Scientist: The target is a bacterial cytoplasmic protein, or possibly one domain of it: MNTRKTPPAPLKAGELCFGLNRETDERSLEAFLHRFAEPAFLRALIPRLEEEEITTLLDFLSRLMHRHCSEKEYHRLFLKD

The starting minibinder is: SGEVEYFRKAIEELLKEHPSPVLAEKFNQAIALLESDDPDAVEKARRLVEEIKAEVDKLDPVTKEIYSMYINPLEILVERKAAAQ

Here is the predicted structure of the unmutated complex.
């Protein structure tokens, strides 16, 4: 029997599901981040942030990339250089 | 089951970051019902889900949104238990 299936479509915001299983958590986080990164949302949010909030967010995200991405992956996937 | 245990751990982490004694008790009761052989467990869990939703609606908007994302898996687990009976 086929033990792999076609990846399901990304979850909608109202369908975010954390705590069911790892696969669904990963899909939900991706969907959340895509929504957070929408240009219209970011243009509204970022100017309202305190300097400390900007620094804290940048630091956390940078640490995730440093911890989990190789230098080559960082350049290929994030910087695209 | 492995799914219920995964959910239990996720809720424990949620409650560490966003403590609520009322929601902690209700989520723990729901988990116990999911693990129960009580023939009424599904109906009781469905009612408890509605109680959880009502409590979450009382929270500040950010905390409400966070908890709402953990209600979805509980509903799924309850309905999977229903289908297995």
């Amino acid at each position: 029997m086929n033990t792999r299936k076609t990846p399901p479509a990304p979850l909608k915001a109202g369908e975010l599901c954390f705590g069911l299983n790892r696969e669904t958590d990963e899909r939900s986080l991706e969907a959340f981040l895509h929504r957070f990164a929408e240009p219209a949302f970011l243009r509204a949010l970022i100017p309202r942030l305190e300097e400390e909030e900007i620094t804290t967010l940048l630091d956390f995200l940078s640490r995730l990339m440093h911890r989990h991405c190789s230098e080559k992956e960082y350049h290929r996937l994030f910087l695209k250089d | 089951s492995g799914e219920v245990e995964y959910f239990r751990k996720a809720i424990e982490e949620l409650l560490k970051e966003h403590p609520s004694p009322v929601l902690a008790e209700k989520f723990n009761q729901a988990i116990a019902l999911l693990e129960s052989d009580d023939p009424d467990a599904v109906e009781k869990a469905r009612r408890l889900v509605e109680e959880i939703k009502a409590e979450v609606d009382k929270l500040d908007p950010v905390t409400k949104e966070i908890y709402s994302m953990y209600i979805n898996p509980l509903e799924i687990l309850v309905e999977r238990k229903a289908a297995a009976q």

All structures and binding effects discussed here are computed predictions, not measurements.

The first step is V78->I, in the binder's fourth helix. What does it do?

Colleague: It scores about level with the starting design. Neither valine nor the slightly larger isoleucine keeps up any contact with the target, so the extra carbon has no evident job at the interface. V78 stays.

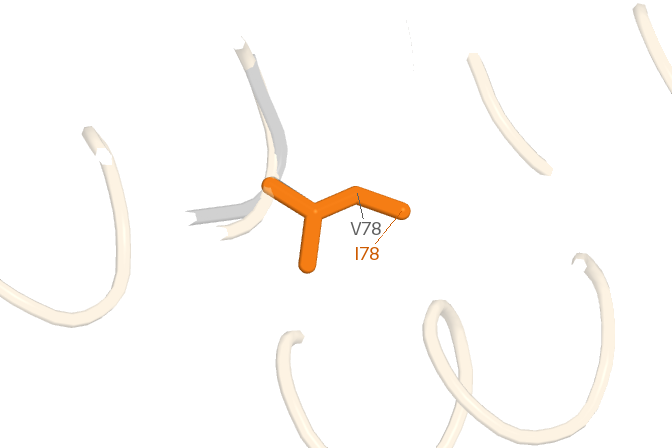
V78->I, with the old side chain gray and the new one orange; target residues, blue in these close-ups, are too distant to appear here. In every panel, a dashed line is a polar contact in that particular model; the text counts only contacts that most of the models share.

Scientist: What about E3->I with F7->V, in the first helix?

Colleague: That pair scores far below the start. The binder's E3 only grazes target L20, while F7 lies against target G19. After the changes, the binder cannot be placed reliably. Glycine leaves backbone exposed for a broad ring to cover, and valine may be too short for that, but either change could be responsible.

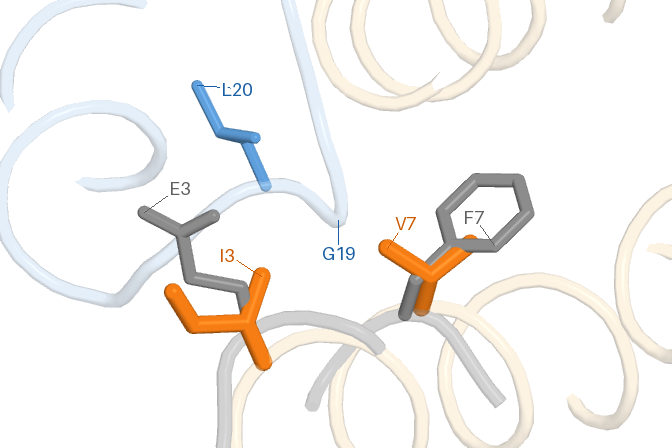
F7->V and E3->I beside target G19 and L20.

Scientist: And F7->Y together with N72->K, in the fourth helix?

Colleague: The modelled interaction is essentially unchanged, and neither is kept. Tyrosine covers target G19 as phenylalanine does. The binder's N72 hydrogen-bonds to the backbone of target L16 and touches C17, whereas lysine rests against target E15 instead. That may be an even trade.

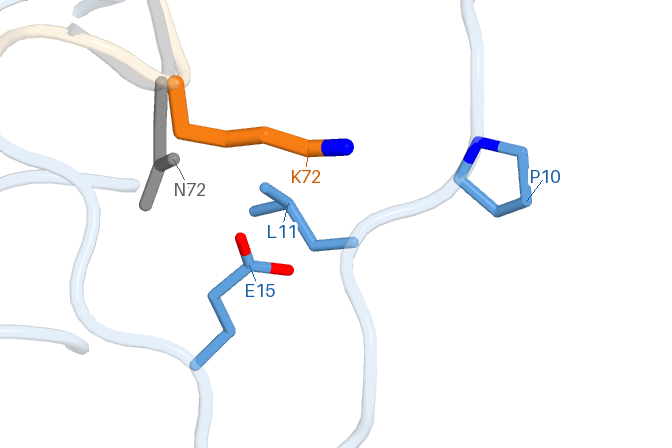
N72->K near target P10, L11 and E15, with the old binder overlaid on the new pose.

Scientist: How does the binder fare with E3->W, M69->E, I76->F and L77->A?

Colleague: These are predicted to destabilize the complex severely, leaving no dependable arrangement. Originally, the binder's M69 nestles against target L16 and F18, while I76 and L77 meet target L20, which E3 brushes. Putting a charge beside nonpolar residues while reshaping the surface around L20 could spoil the fit, though the individual effects can't be separated.

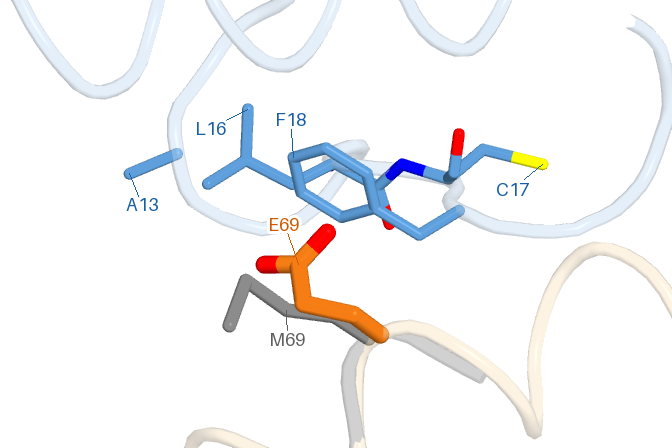
M69->E near target A13, L16, C17 and F18, with the variant overlaid on the earlier pose.

Scientist: What happens with I76->S alone?

Colleague: The modelled interaction gets much weaker. Isoleucine makes a hydrophobic contact with target L20, and with small, polar serine there is no convincing bound position. Since this is the only change, it suggests that position 76 needs nonpolar bulk against that leucine.

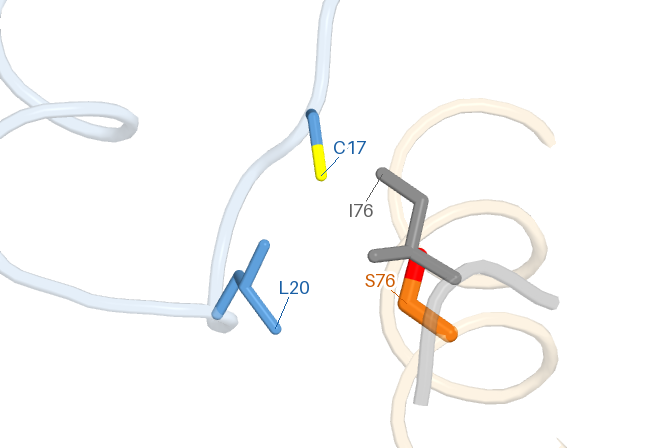
I76->S beside target C17 and L20.

Scientist: The next step combines E3->Y, N72->F, P73->A and I76->R. How does it compare?

Colleague: It scores far below the start, which remains the best design so far. The binder's P73 originally sits against target C17, G19 and L20, but the variant's placement is too uncertain to read new contacts. Phenylalanine cannot supply N72's side-chain hydrogen bond, and arginine brings a charge to where I76 meets target L20. Both are plausible costs, but neither is isolated.

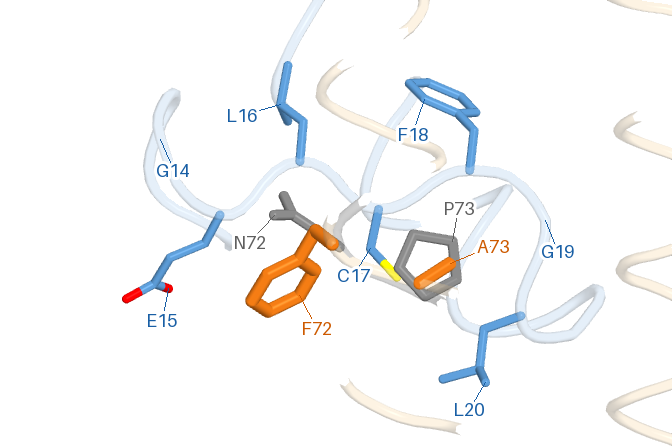
N72->F and P73->A along target G14 through L20, with the variant overlaid on the earlier pose.

Scientist: Suppose the changes are F7->R, A10->R, M69->F and N72->Q.

Colleague: Together they are predicted to destabilize the complex. R7 leaves target G19 for L20, hydrogen-bonding to its backbone. Where A10 scarcely reaches target G19, R10 presses against it and forms a salt bridge with target D25. F69 keeps methionine's contacts and adds target F32. Q72 still touches target C17, but its hydrogen bond moves from the backbone of L16 to that of G14. The binder's Y70 also gains target G19. These apparent gains don't explain the decline, although stripping water from the arginines might be costly.

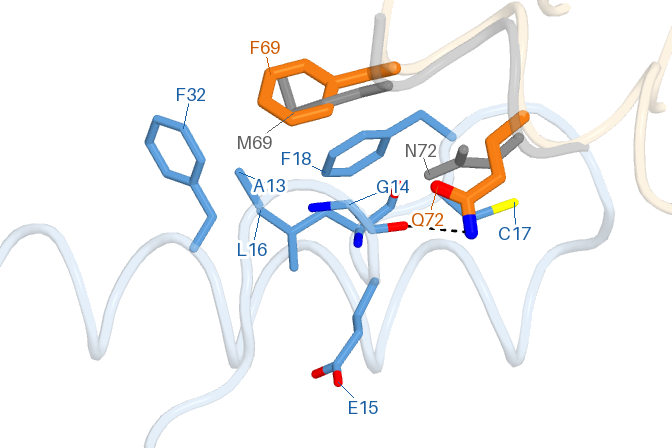
M69->F and N72->Q with target A13 through F18, and F32.

Scientist: What comes of Y6->H, M69->A, Y70->W and P73->G?

Colleague: A far weaker modelled interaction, with no trustworthy placement. In the start, the binder's Y6 lies along target G19 through R22 and against D25, hydrogen-bonding to D25 and the backbone of R22. Its Y70 leans on target F18. Histidine may fall short of Y6's partners, and glycine may loosen the fourth helix, but the blame can't be assigned to one change.

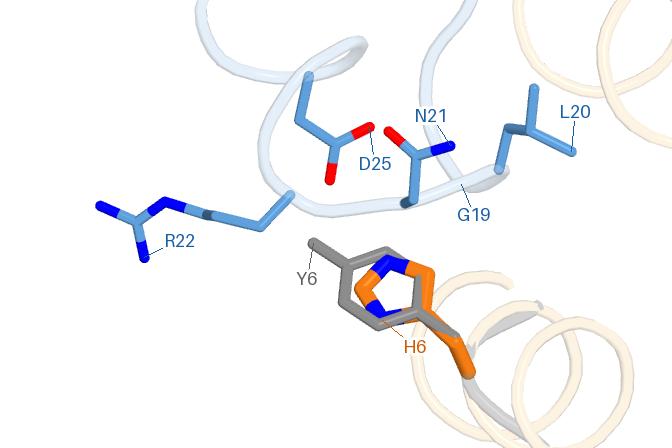
Y6->H near target G19, L20, N21, R22 and D25, with the variant overlaid on the earlier pose.

Scientist: And Y70->H with P73->A?

Colleague: This pair scores above the start and becomes the best design so far. Histidine keeps a ring against target F18. Alanine retains target G19 and L20 while giving up C17, and the binder's R80 now reaches L20. Alanine suits a helix better than proline, so the fourth helix may settle more favorably, though histidine could contribute too.

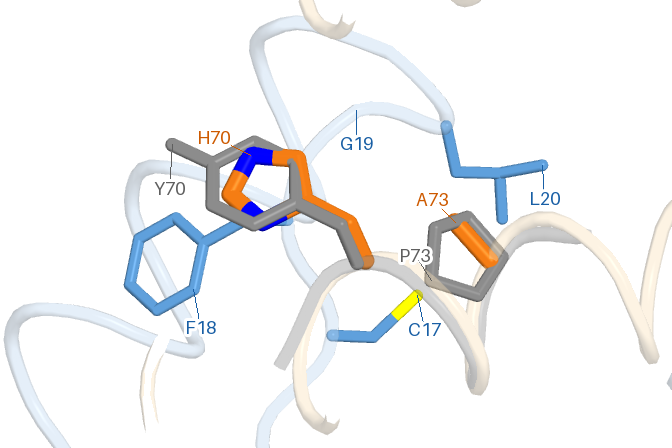
P73->A and Y70->H beside target C17, F18, G19 and L20, with the old binder overlaid on the new pose.

Scientist: From that design, what do A10->L, M69->L, N72->S and E79->W do?

Colleague: They are predicted to destabilize the complex greatly. L10 makes fuller contact with target G19, and L69 preserves methionine's contacts. W79 reaches target P8, A9 and P10, where glutamate had no lasting partner. S72 still touches target C17 but loses the hydrogen bond to the backbone of L16. That loss may matter, yet the variant with K72 also lacked the bond and held level, so the contacts don't fully explain this drop.

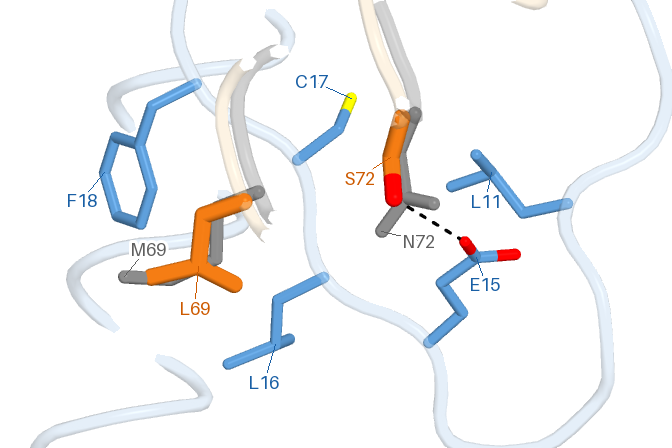
M69->L and N72->S near target L11 and E15 through F18.

Scientist: How about just E75->M, in the fourth helix?

Colleague: It scores about the same as the best design so far. Neither side chain engages the target consistently, so the added hydrophobic surface apparently goes unused. E75 is retained.

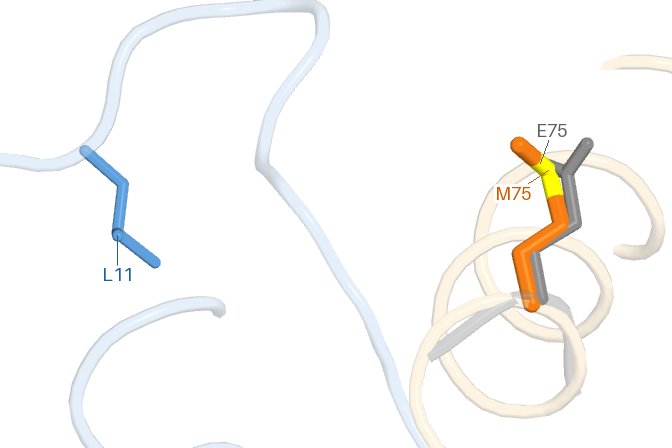
E75->M with target L11.

Scientist: And Y6->K by itself?

Colleague: The modelled interaction becomes much weaker. Lysine forms a salt bridge with target D25 and still touches L20 and N21, but it loses G19 and R22, including the hydrogen bond to R22's backbone. The binder's A73 also comes away from target G19. A complementary charge seems a poor substitute for tyrosine's broad ring and hydroxyl.

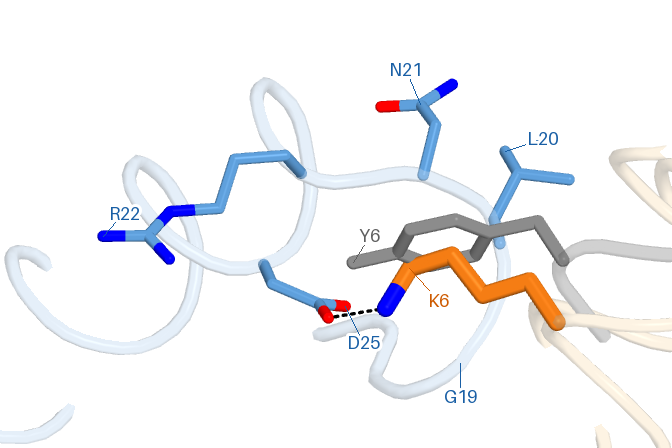
Y6->K among target G19, L20, N21, R22 and D25.

Scientist: What does M69->A do alone?

Colleague: It is predicted to stabilize the complex, and it is carried forward. Alanine still touches target L16 and F18 and keeps the backbone-to-backbone hydrogen bond with F18, which needs no long side chain. Elsewhere, the binder's E65 gains a salt bridge with target R35, while its R80 loses target L20. Alanine may offer the useful contacts without the cost of immobilizing a flexible methionine. Like P73->A, it appeared earlier in a group that scored poorly, so a group's result says little about each member.

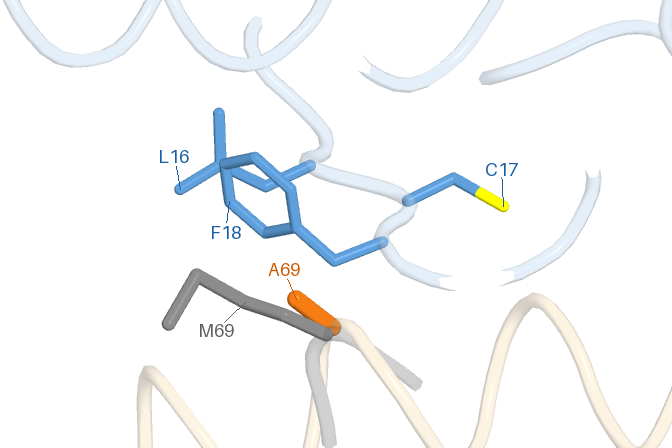
M69->A beside target L16, C17 and F18.

Scientist: Next come E50->A in the third helix, and E65->G, H70->Y and V78->I in the fourth. What is the result?

Colleague: The modelled interaction gets stronger, making this the best design so far. The restored tyrosine meets target F18, as histidine did. G65 gives up the salt bridge to target R35, so that bridge appears dispensable. Positions 50 and 78 have no regular target partner before or after. The larger ring at 70 may suit F18 better, but the contacts don't reveal which change helps.

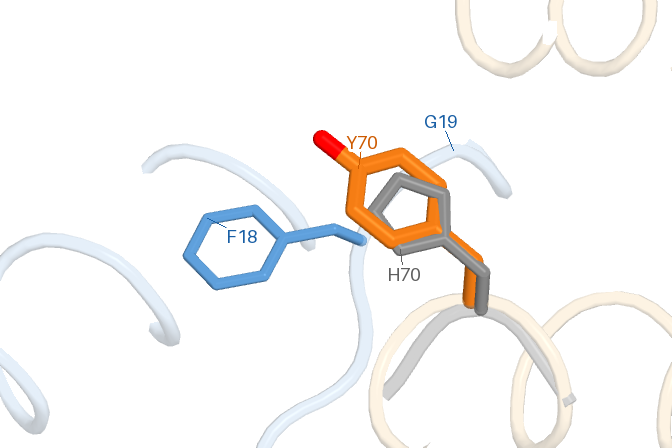
H70->Y next to target F18 and G19.

Scientist: What about K26->L in the second helix, A45->L and R46->E in the third, and A69->M?

Colleague: That variant scores below the best design so far and is set aside. Positions 26, 45 and 46 stay out of steady contact with the target. Methionine makes the same contacts with target L16 and F18 as alanine. The result fits a preference for alanine at 69, though the other changes might affect the binder's own fold.

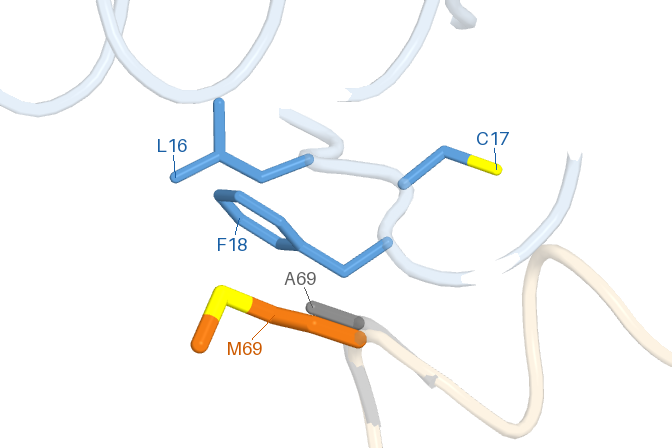
A69->M beside target L16, C17 and F18.

Scientist: And E51->Q and E55->M in the third helix, with S68->N and A69->M in the fourth?

Colleague: The predicted effect is to destabilize the complex, so these aren't kept. Positions 51, 55 and 68 hold no persistent target contact in either form. M69 keeps target L16 and F18 and adds F32, while the binder's N72 gains a hydrogen bond to the backbone of target G14. Those additions don't account for the decline, which again fits alanine being preferable at 69 without isolating it.

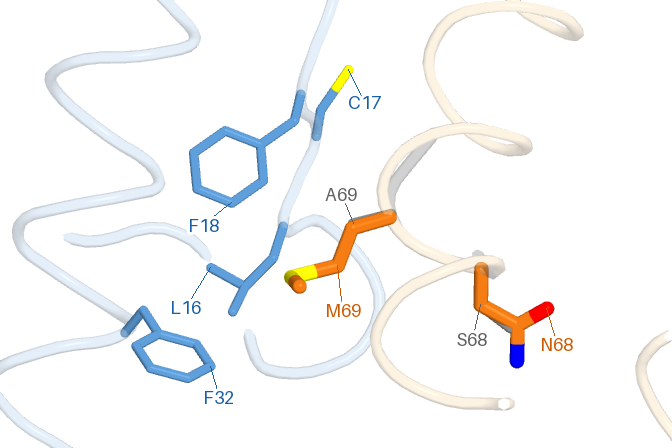
A69->M and S68->N near target L16, C17, F18 and F32.

Scientist: Which design is best overall?

Colleague: The one carrying E50->A, E65->G, M69->A, P73->A and V78->I, with tyrosine back at 70. It scores far above the start, and its interface is predicted with confidence. Its sequence is: SGEVEYFRKAIEELLKEHPSPVLAEKFNQAIALLESDDPDAVEKARRLVAEIKAEVDKLDPVTKGIYSAYINALEILIERKAAAQ

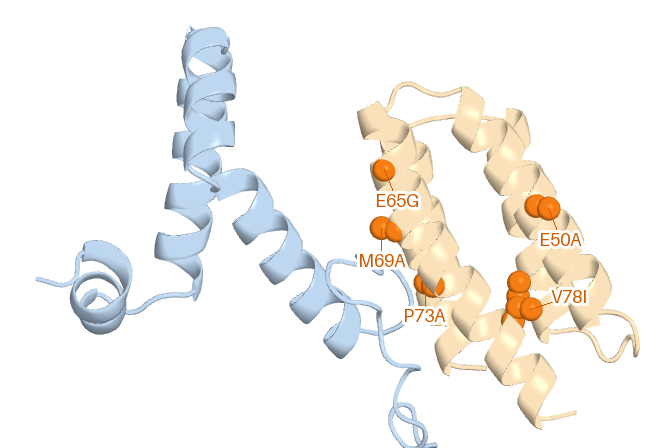
The whole final complex, with the target pale blue, the binder pale orange and side chains that differ from the start as orange spheres.

Scientist: So what does this target want from a binder?

Colleague: The predictions favor a largely nonpolar face on the first and fourth helices, fitted to the target's loop from E15 to N21. On the first helix, they favor tyrosine at 6, spanning that loop's end and hydrogen-bonding to target R22 and D25, and apparently an aromatic ring at 7 over target G19.

On the fourth, they favor alanine at 69, with its backbone bonded to target F18. Less directly, they support a ring at 70 against F18, asparagine at 72 bonding to target E15 and the backbone of L16, and alanine at 73 against target G19 and L20. The binder's hydrophobic I76 and L77 gather around L20 with R80, while I76 also reaches target L11 and R80 reaches target P8.

They argue against lysine at 6 or a small polar residue at 76, and against assuming that extra bulk or another salt bridge will strengthen the modelled interaction.